Mutations in a nanobody designed against a rubrerythrin diiron-binding domain

The starting design is a nanobody (VHH) that has no reliably predicted position on its target, a rubrerythrin diiron-binding domain-containing protein from Eubacteriales. All structures and outcomes here are computed predictions, and none has been tested experimentally.

Target sequence, possibly a single domain of the protein: MPAKKRVQLIKAQQGELDAVIVYRRLAEAVDDKTSKKTFLRIAADEGKHASILKKYTNETLQARNFKAIVVTNLYKILGSRFTLKLLEKGELKAVEGYSQLVSDFPSIGDIIRDEAIHANLLKKM

Starting design: QWQLVESGGGLVQAGGSLRLSCTASGFTIDDYYFGWYRQTAGNEREWVAFITDDGLTFYADSVKGRFTISRDNAKNTVYLQMNSLKPEDTAVYYCAAETDEEDSPQHWGQGTPVTVSS

Predicted structure:
Amino acid sequence: MPAKKRVQLIKAQQGELDAVIVYRRLAEAVDDKTSKKTFLRIAADEGKHASILKKYTNETLQARNFKAIVVTNLYKILGSRFTLKLLEKGELKAVEGYSQLVSDFPSIGDIIRDEAIHANLLKKM
Amino acid sequence: QWQLVESGGGLVQAGGSLRLSCTASGFTIDDYYFGWYRQTAGNEREWVAFITDDGLTFYADSVKGRFTISRDNAKNTVYLQMNSLKPEDTAVYYCAAETDEEDSPQHWGQGTPVTVSS
């Protein structure tokens, strides 16, 4: 595996683990039961994505709280509309990054499919 | 019964074009997301392109700018327009459908072979 590709996969794996915490904290912060269910579903999917990437990297990483704290505070201060748009764009940017990797790492196709679905779910919220 | 049937594959010279079709029967495609995948012997199936129910499209970098996924809900069909074909595009191409509530595709086609000769 080329070193550049390995670094991209490790960064992606870390991002997926951090995203689990982001969506779990958002689920705690919202009152709406439908939004809470959607965030928890996305969080579970991000955990699955981290496991898929770990198959390629063989690295054990730990989730970090920093992004979750920032995003949750943005939600509280700027409201759901702005934050949901930011999350949607983040999912689409993830697809862009994964699209560079999928030819070499075919299981990433499952991640891309989920990220596209997540972007669409966030858009419709 | 639910079916997806691919067609439009065949033999083409490098630099040529093909249009693959994926026609659904037994269900309407309106609420489904579709992907195209390809597979060579001894290798894992590789994702190529994806289209959401409302028409957003995504591509693997290896095909970006050359391939176009589209849908025609009135014809219950999804297309893959493949331009500027390369020998590396030689594979069996599959379409697959899923809803936004599923973890994986629910319906797969049988595949259509594409051979790109130099």

Numbering runs sequentially along each chain and follows no antibody scheme. Every mutation is in the binder, and each mutant is made from and compared with the best design so far, called the working design.

Thr99Lys, in CDR3, ranks worse than the starting design. Neither the small polar threonine nor the long, positive lysine gives a dependable placement, so contacts cannot explain the difference.

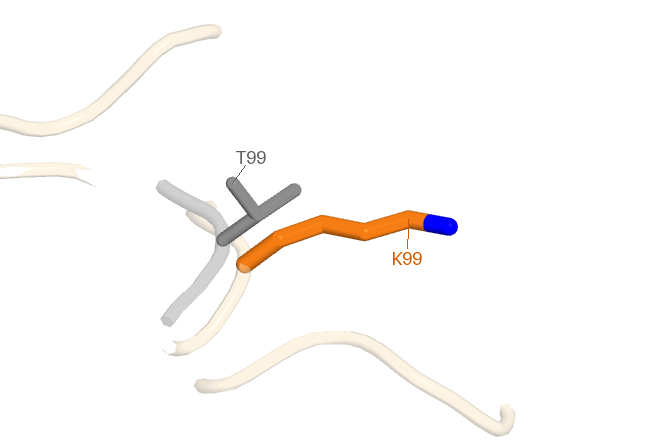
Thr99Lys, with the old side chain gray and the new one orange; target residues, blue in close-ups, are too distant to be drawn here. In every panel, a dashed line is a polar contact in that particular model; the description keeps to bonds found in a majority of the models.

Tyr59Asn, in CDR2, comes out behind in the prediction. An aromatic ring gives way to a small amide, but the binder's position remains uncertain and no contact can be blamed.

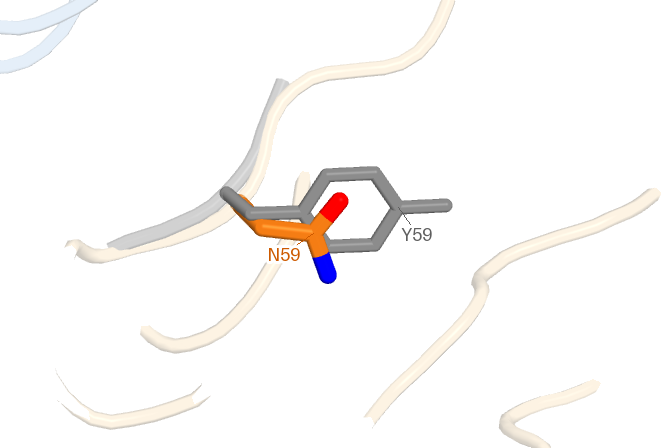
Tyr59Asn, with the old binder laid onto the new pose and no target residue near enough to draw.

Tyr33Glu in CDR1, together with Phe50Gln in CDR2, is predicted to be damaging. Making these aromatic positions more polar yields no trustworthy interface to interpret. The starting sequence remains the working design.

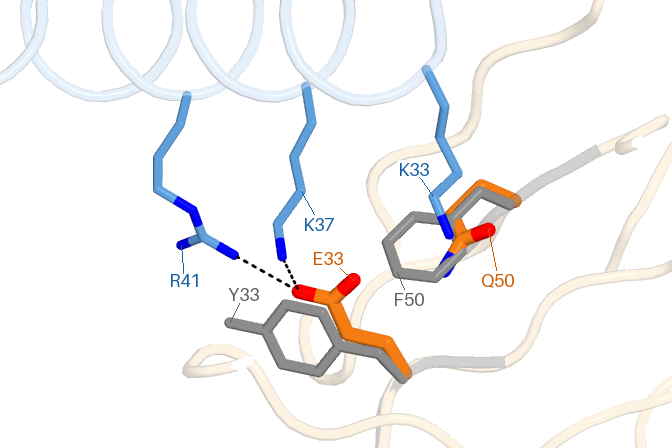
Tyr33Glu and Phe50Gln, with the old binder laid onto the new pose, beside target Lys33, Lys37 and Arg41.

Glu98Arg with Asp100Tyr, both in CDR3, ranks far better and becomes the working design. The binder now settles into a defined site on the target's helices. Its Arg98 rests against target Ile117, while its Tyr100 lies against target Leu121 and makes a backbone hydrogen bond with target Arg41. The hydrocarbon stretch of arginine and the tyrosine ring may suit these nonpolar neighbors, although Arg98 also brings positive charge near the target's Arg41 and Arg113. Neither mutation can be credited alone.

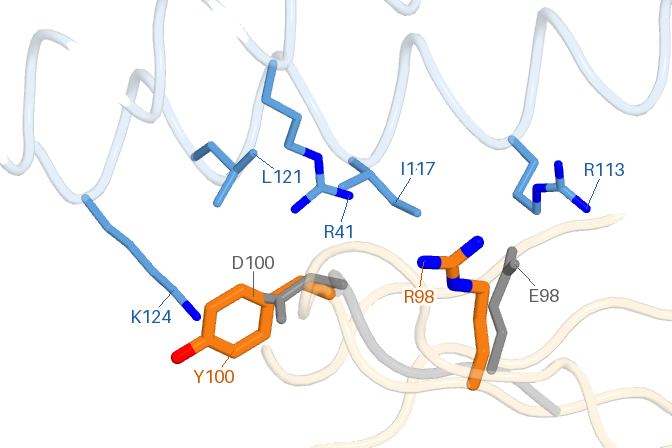
Glu98Arg and Asp100Tyr with target Arg41, Arg113, Ile117, Leu121 and Lys124.

Tyr33Glu, now by itself, is predicted to diminish binding sharply. In the working design, Tyr33 leans on target Ile117 and Asn120 and hydrogen bonds to the latter. With glutamate the placement becomes unreliable, probably because a flexible, charged side chain cannot replace the ring's packing.

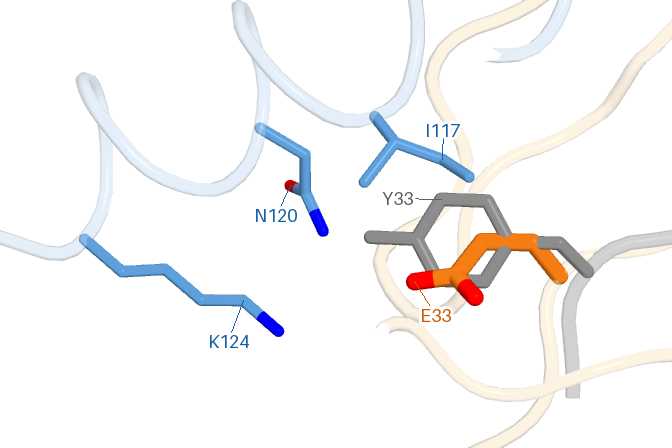
Tyr33Glu with target Ile117, Asn120 and Lys124.

Leu56Arg, in CDR2, comes out far ahead in the prediction and is carried forward. Leucine only grazes target Leu92, whereas arginine packs against it and forms a salt bridge with target Glu88. A long chain with a charged tip seems well matched to this pairing of nonpolar and acidic residues, despite the nearby positive charge of target Lys123.

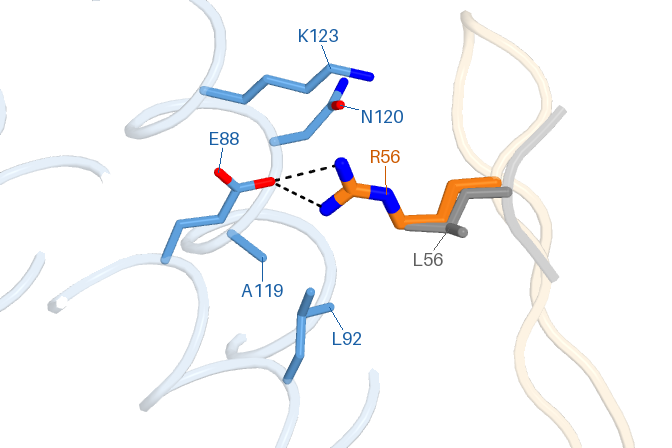
Leu56Arg with target Glu88, Leu92, Ala119, Asn120 and Lys123.

Phe58Gly in CDR2, combined with Glu101Asp in CDR3, ranks far worse. The binder's Phe58 covers a hydrophobic patch of target Leu92, Val95 and Ala116, while its Glu101 merely brushes target Arg41. The mutant has no settled placement. Removing the ring is the likelier cause, though the mutations are not tested separately.

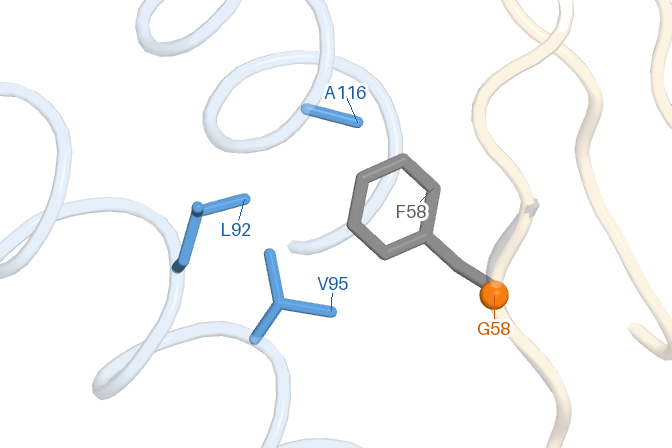
Phe58Gly, with the mutant laid onto the earlier design's pose, beside target Leu92, Val95 and Ala116.

The CDR2 pair Asp53Ile and Arg56Trp is predicted to be severely damaging. Before the change, Asp53 hydrogen bonds to target Asn120 and forms a salt bridge with target Lys124, and Arg56 pairs with target Glu88. Uncharged, bulky replacements cannot make these salt bridges, which may be why the binder can no longer be placed with confidence.

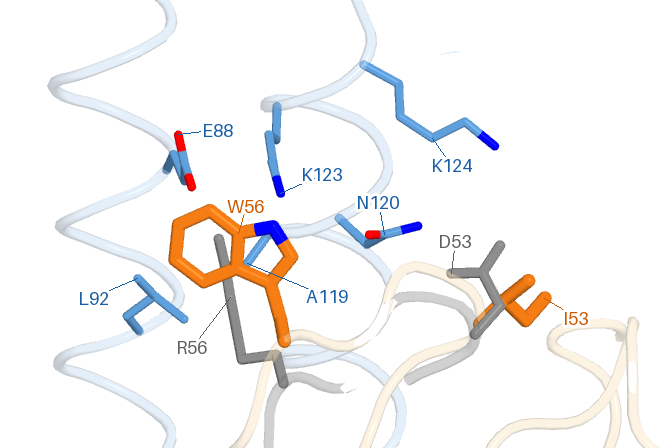
Asp53Ile and Arg56Trp with target Glu88, Leu92, Asn120, Lys123 and Lys124.

Tyr33Trp falls far behind in the prediction. Tyrosine's fit against target Ile117 and Asn120, including its hydrogen bond, gives way to an uncertain placement. Since glutamate also fares badly here, the position appears to need tyrosine's particular size and shape, and aromatic character alone is not enough.

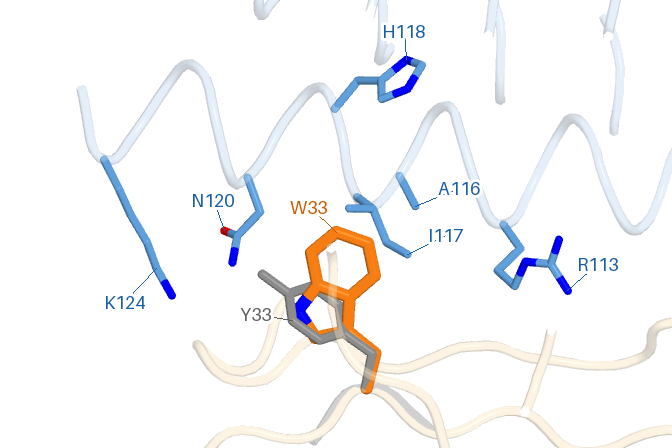
Tyr33Trp, with the mutant laid onto the earlier design's pose, beside target Arg113, Ala116, Ile117, His118, Asn120 and Lys124.

Asp103Asn, in CDR3, is predicted to be advantageous and enters the working design. Neither side chain makes lasting contact with the target, but elsewhere the binder's Asp54 gains a hydrogen bond to target Asn120. Removing the charge may act indirectly through the loops, though the contacts do not show how.

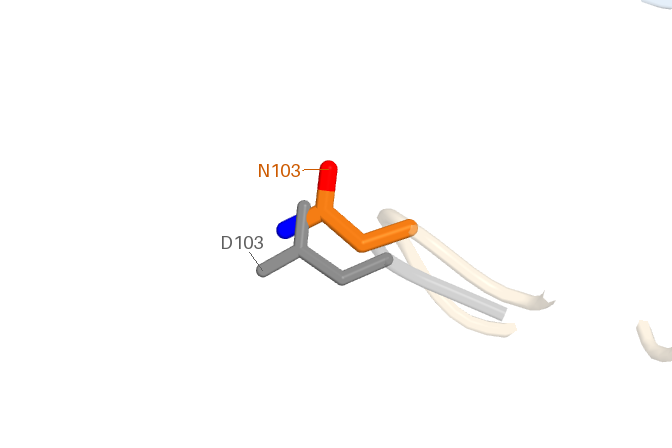
Asp103Asn, with no target residue near enough to draw.

Glu102Pro, in CDR3, ranks worse. Glutamate lies against target Arg41, which proline scarcely reaches in this mutant. The reduced contact may account for the setback.

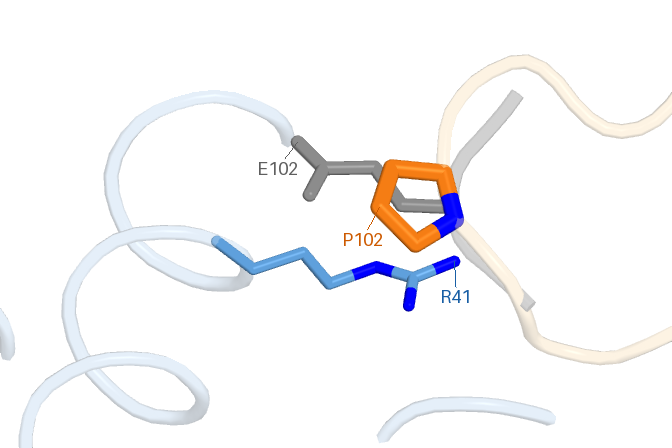
Glu102Pro with target Arg41.

Phe58Leu with Glu102Pro is predicted to diminish binding greatly. The working design has Phe58 on target Leu92, Val95 and Ala116 and Glu102 on target Arg41, whereas the mutant has no dependable interface. Because Glu102Pro alone costs less, Phe58Leu appears to add to the damage. Leucine is hydrophobic but may be too small to cover the patch as the flat ring does.

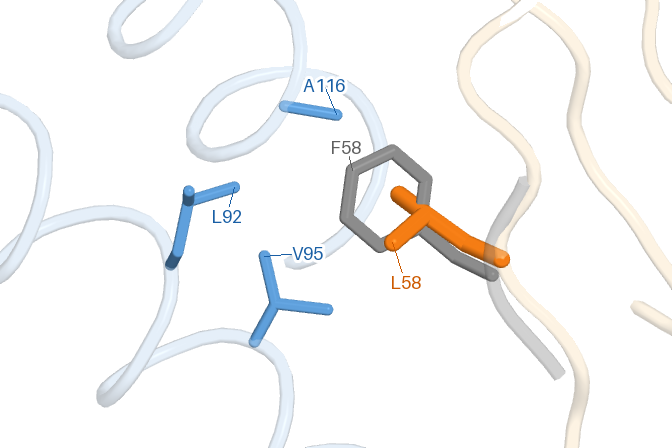
Phe58Leu with target Leu92, Val95 and Ala116.

Tyr100Asp, which restores the starting residue in CDR3, is predicted to boost binding and is kept. Aspartate preserves the backbone hydrogen bond with target Arg41 and the packing against target Leu121, and adds a salt bridge to target Lys124, a plausible source of the gain. The ring is therefore dispensable in this background. That suggests Glu98Arg drove the earlier joint improvement, although it is never tested alone on the starting design.

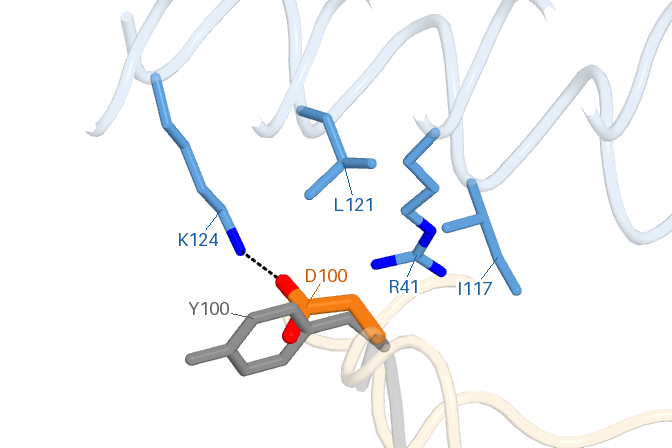
Tyr100Asp with target Arg41, Ile117, Leu121 and Lys124.

Asp54Arg in CDR2, with Gln106Trp in CDR3, comes out behind in the prediction. Asp54 hydrogen bonds to target Asn120 and forms a salt bridge with target Lys123; arginine instead lies against target Lys124, bringing like charges together. Trp106 packs against target Arg113, which glutamine only skims, and the binder's Tyr33 regains a hydrogen bond to target Asn120 that had lapsed in the working design. However, binder Glu46 and Trp47 lose their packing against target Ser103 and Gly109, respectively, and binder Arg56 loses a hydrogen bond to target Asn120. The charge reversal is a reasonable suspect, but its effect is not isolated.

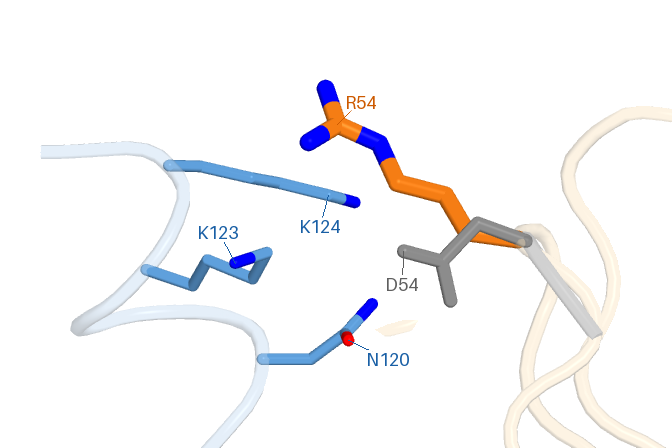
Asp54Arg with target Asn120, Lys123 and Lys124.

Gly55Ser in CDR2, with Glu102Pro, is predicted to be tolerated, ranking about level with the working design, which stays unchanged. Binder position 55 has no consistent target contact with either residue. Proline here keeps the packing against target Arg41, which may explain why this mutant avoids the earlier penalty, though binder Asp100 loses its salt bridge to target Lys124. The background has also changed since Glu102Pro was tried alone, so serine cannot be credited with a rescue.

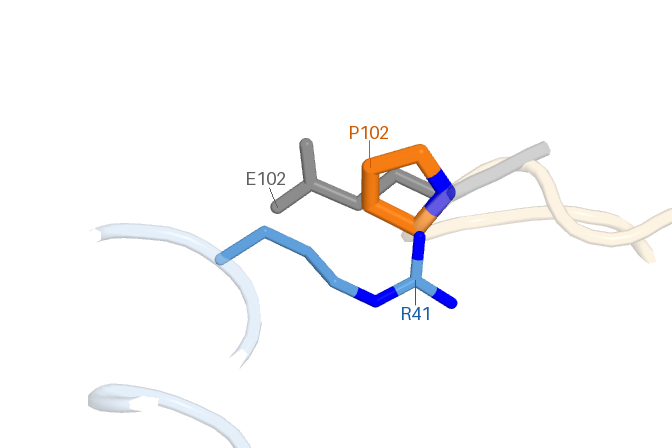
Glu102Pro beside target Arg41.

The best design overall carries Leu56Arg, Glu98Arg and Asp103Asn, with position 100 back at its original aspartate. It ranks far better than the starting design and has a confidently predicted interface.

Final design: QWQLVESGGGLVQAGGSLRLSCTASGFTIDDYYFGWYRQTAGNEREWVAFITDDGRTFYADSVKGRFTISRDNAKNTVYLQMNSLKPEDTAVYYCAARTDEENSPQHWGQGTPVTVSS

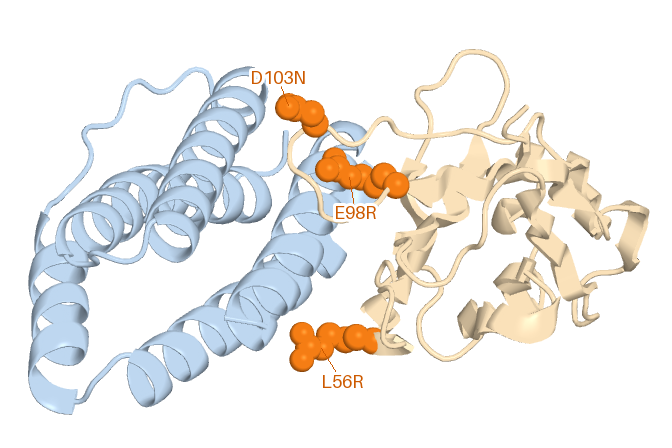
The whole final complex, with the target pale blue, the binder pale orange and the side chains that differ from the start as orange spheres.

Against this target, the predictions favor closely fitting aromatic rings on the helices' nonpolar patches: phenylalanine at binder position 58 over target Leu92, Val95 and Ala116, and tyrosine at 33 against target Ile117 and Asn120. Binder Phe50 extends this surface over target Arg113 and Ala116, as does framework Trp47 over target Val102, Gly109 and Ile112. The binder's Tyr59 and Asp61 make backbone hydrogen bonds with target Ser99, and its Glu46 and Ser62 hydrogen bond to target Ser103, although no mutant tests the framework contacts.

Around the rings, the predictions favor complementary charges: arginine at binder position 56 for target Glu88, and aspartates at 53, 54 and 100 for target Lys123 and Lys124, with the CDR2 residues also hydrogen bonding to target Asn120. In CDR3 they favor Arg98 against target Ile117 despite nearby positive charges, a residue at 102 that stays against target Arg41, and asparagine over aspartate at 103. The changes to avoid, some judged only from paired mutations, are enlarging or removing the ring at binder position 33, shrinking 58, placing hydrophobic residues at 53 and 56, and turning a positive charge at 54 toward the target's lysines.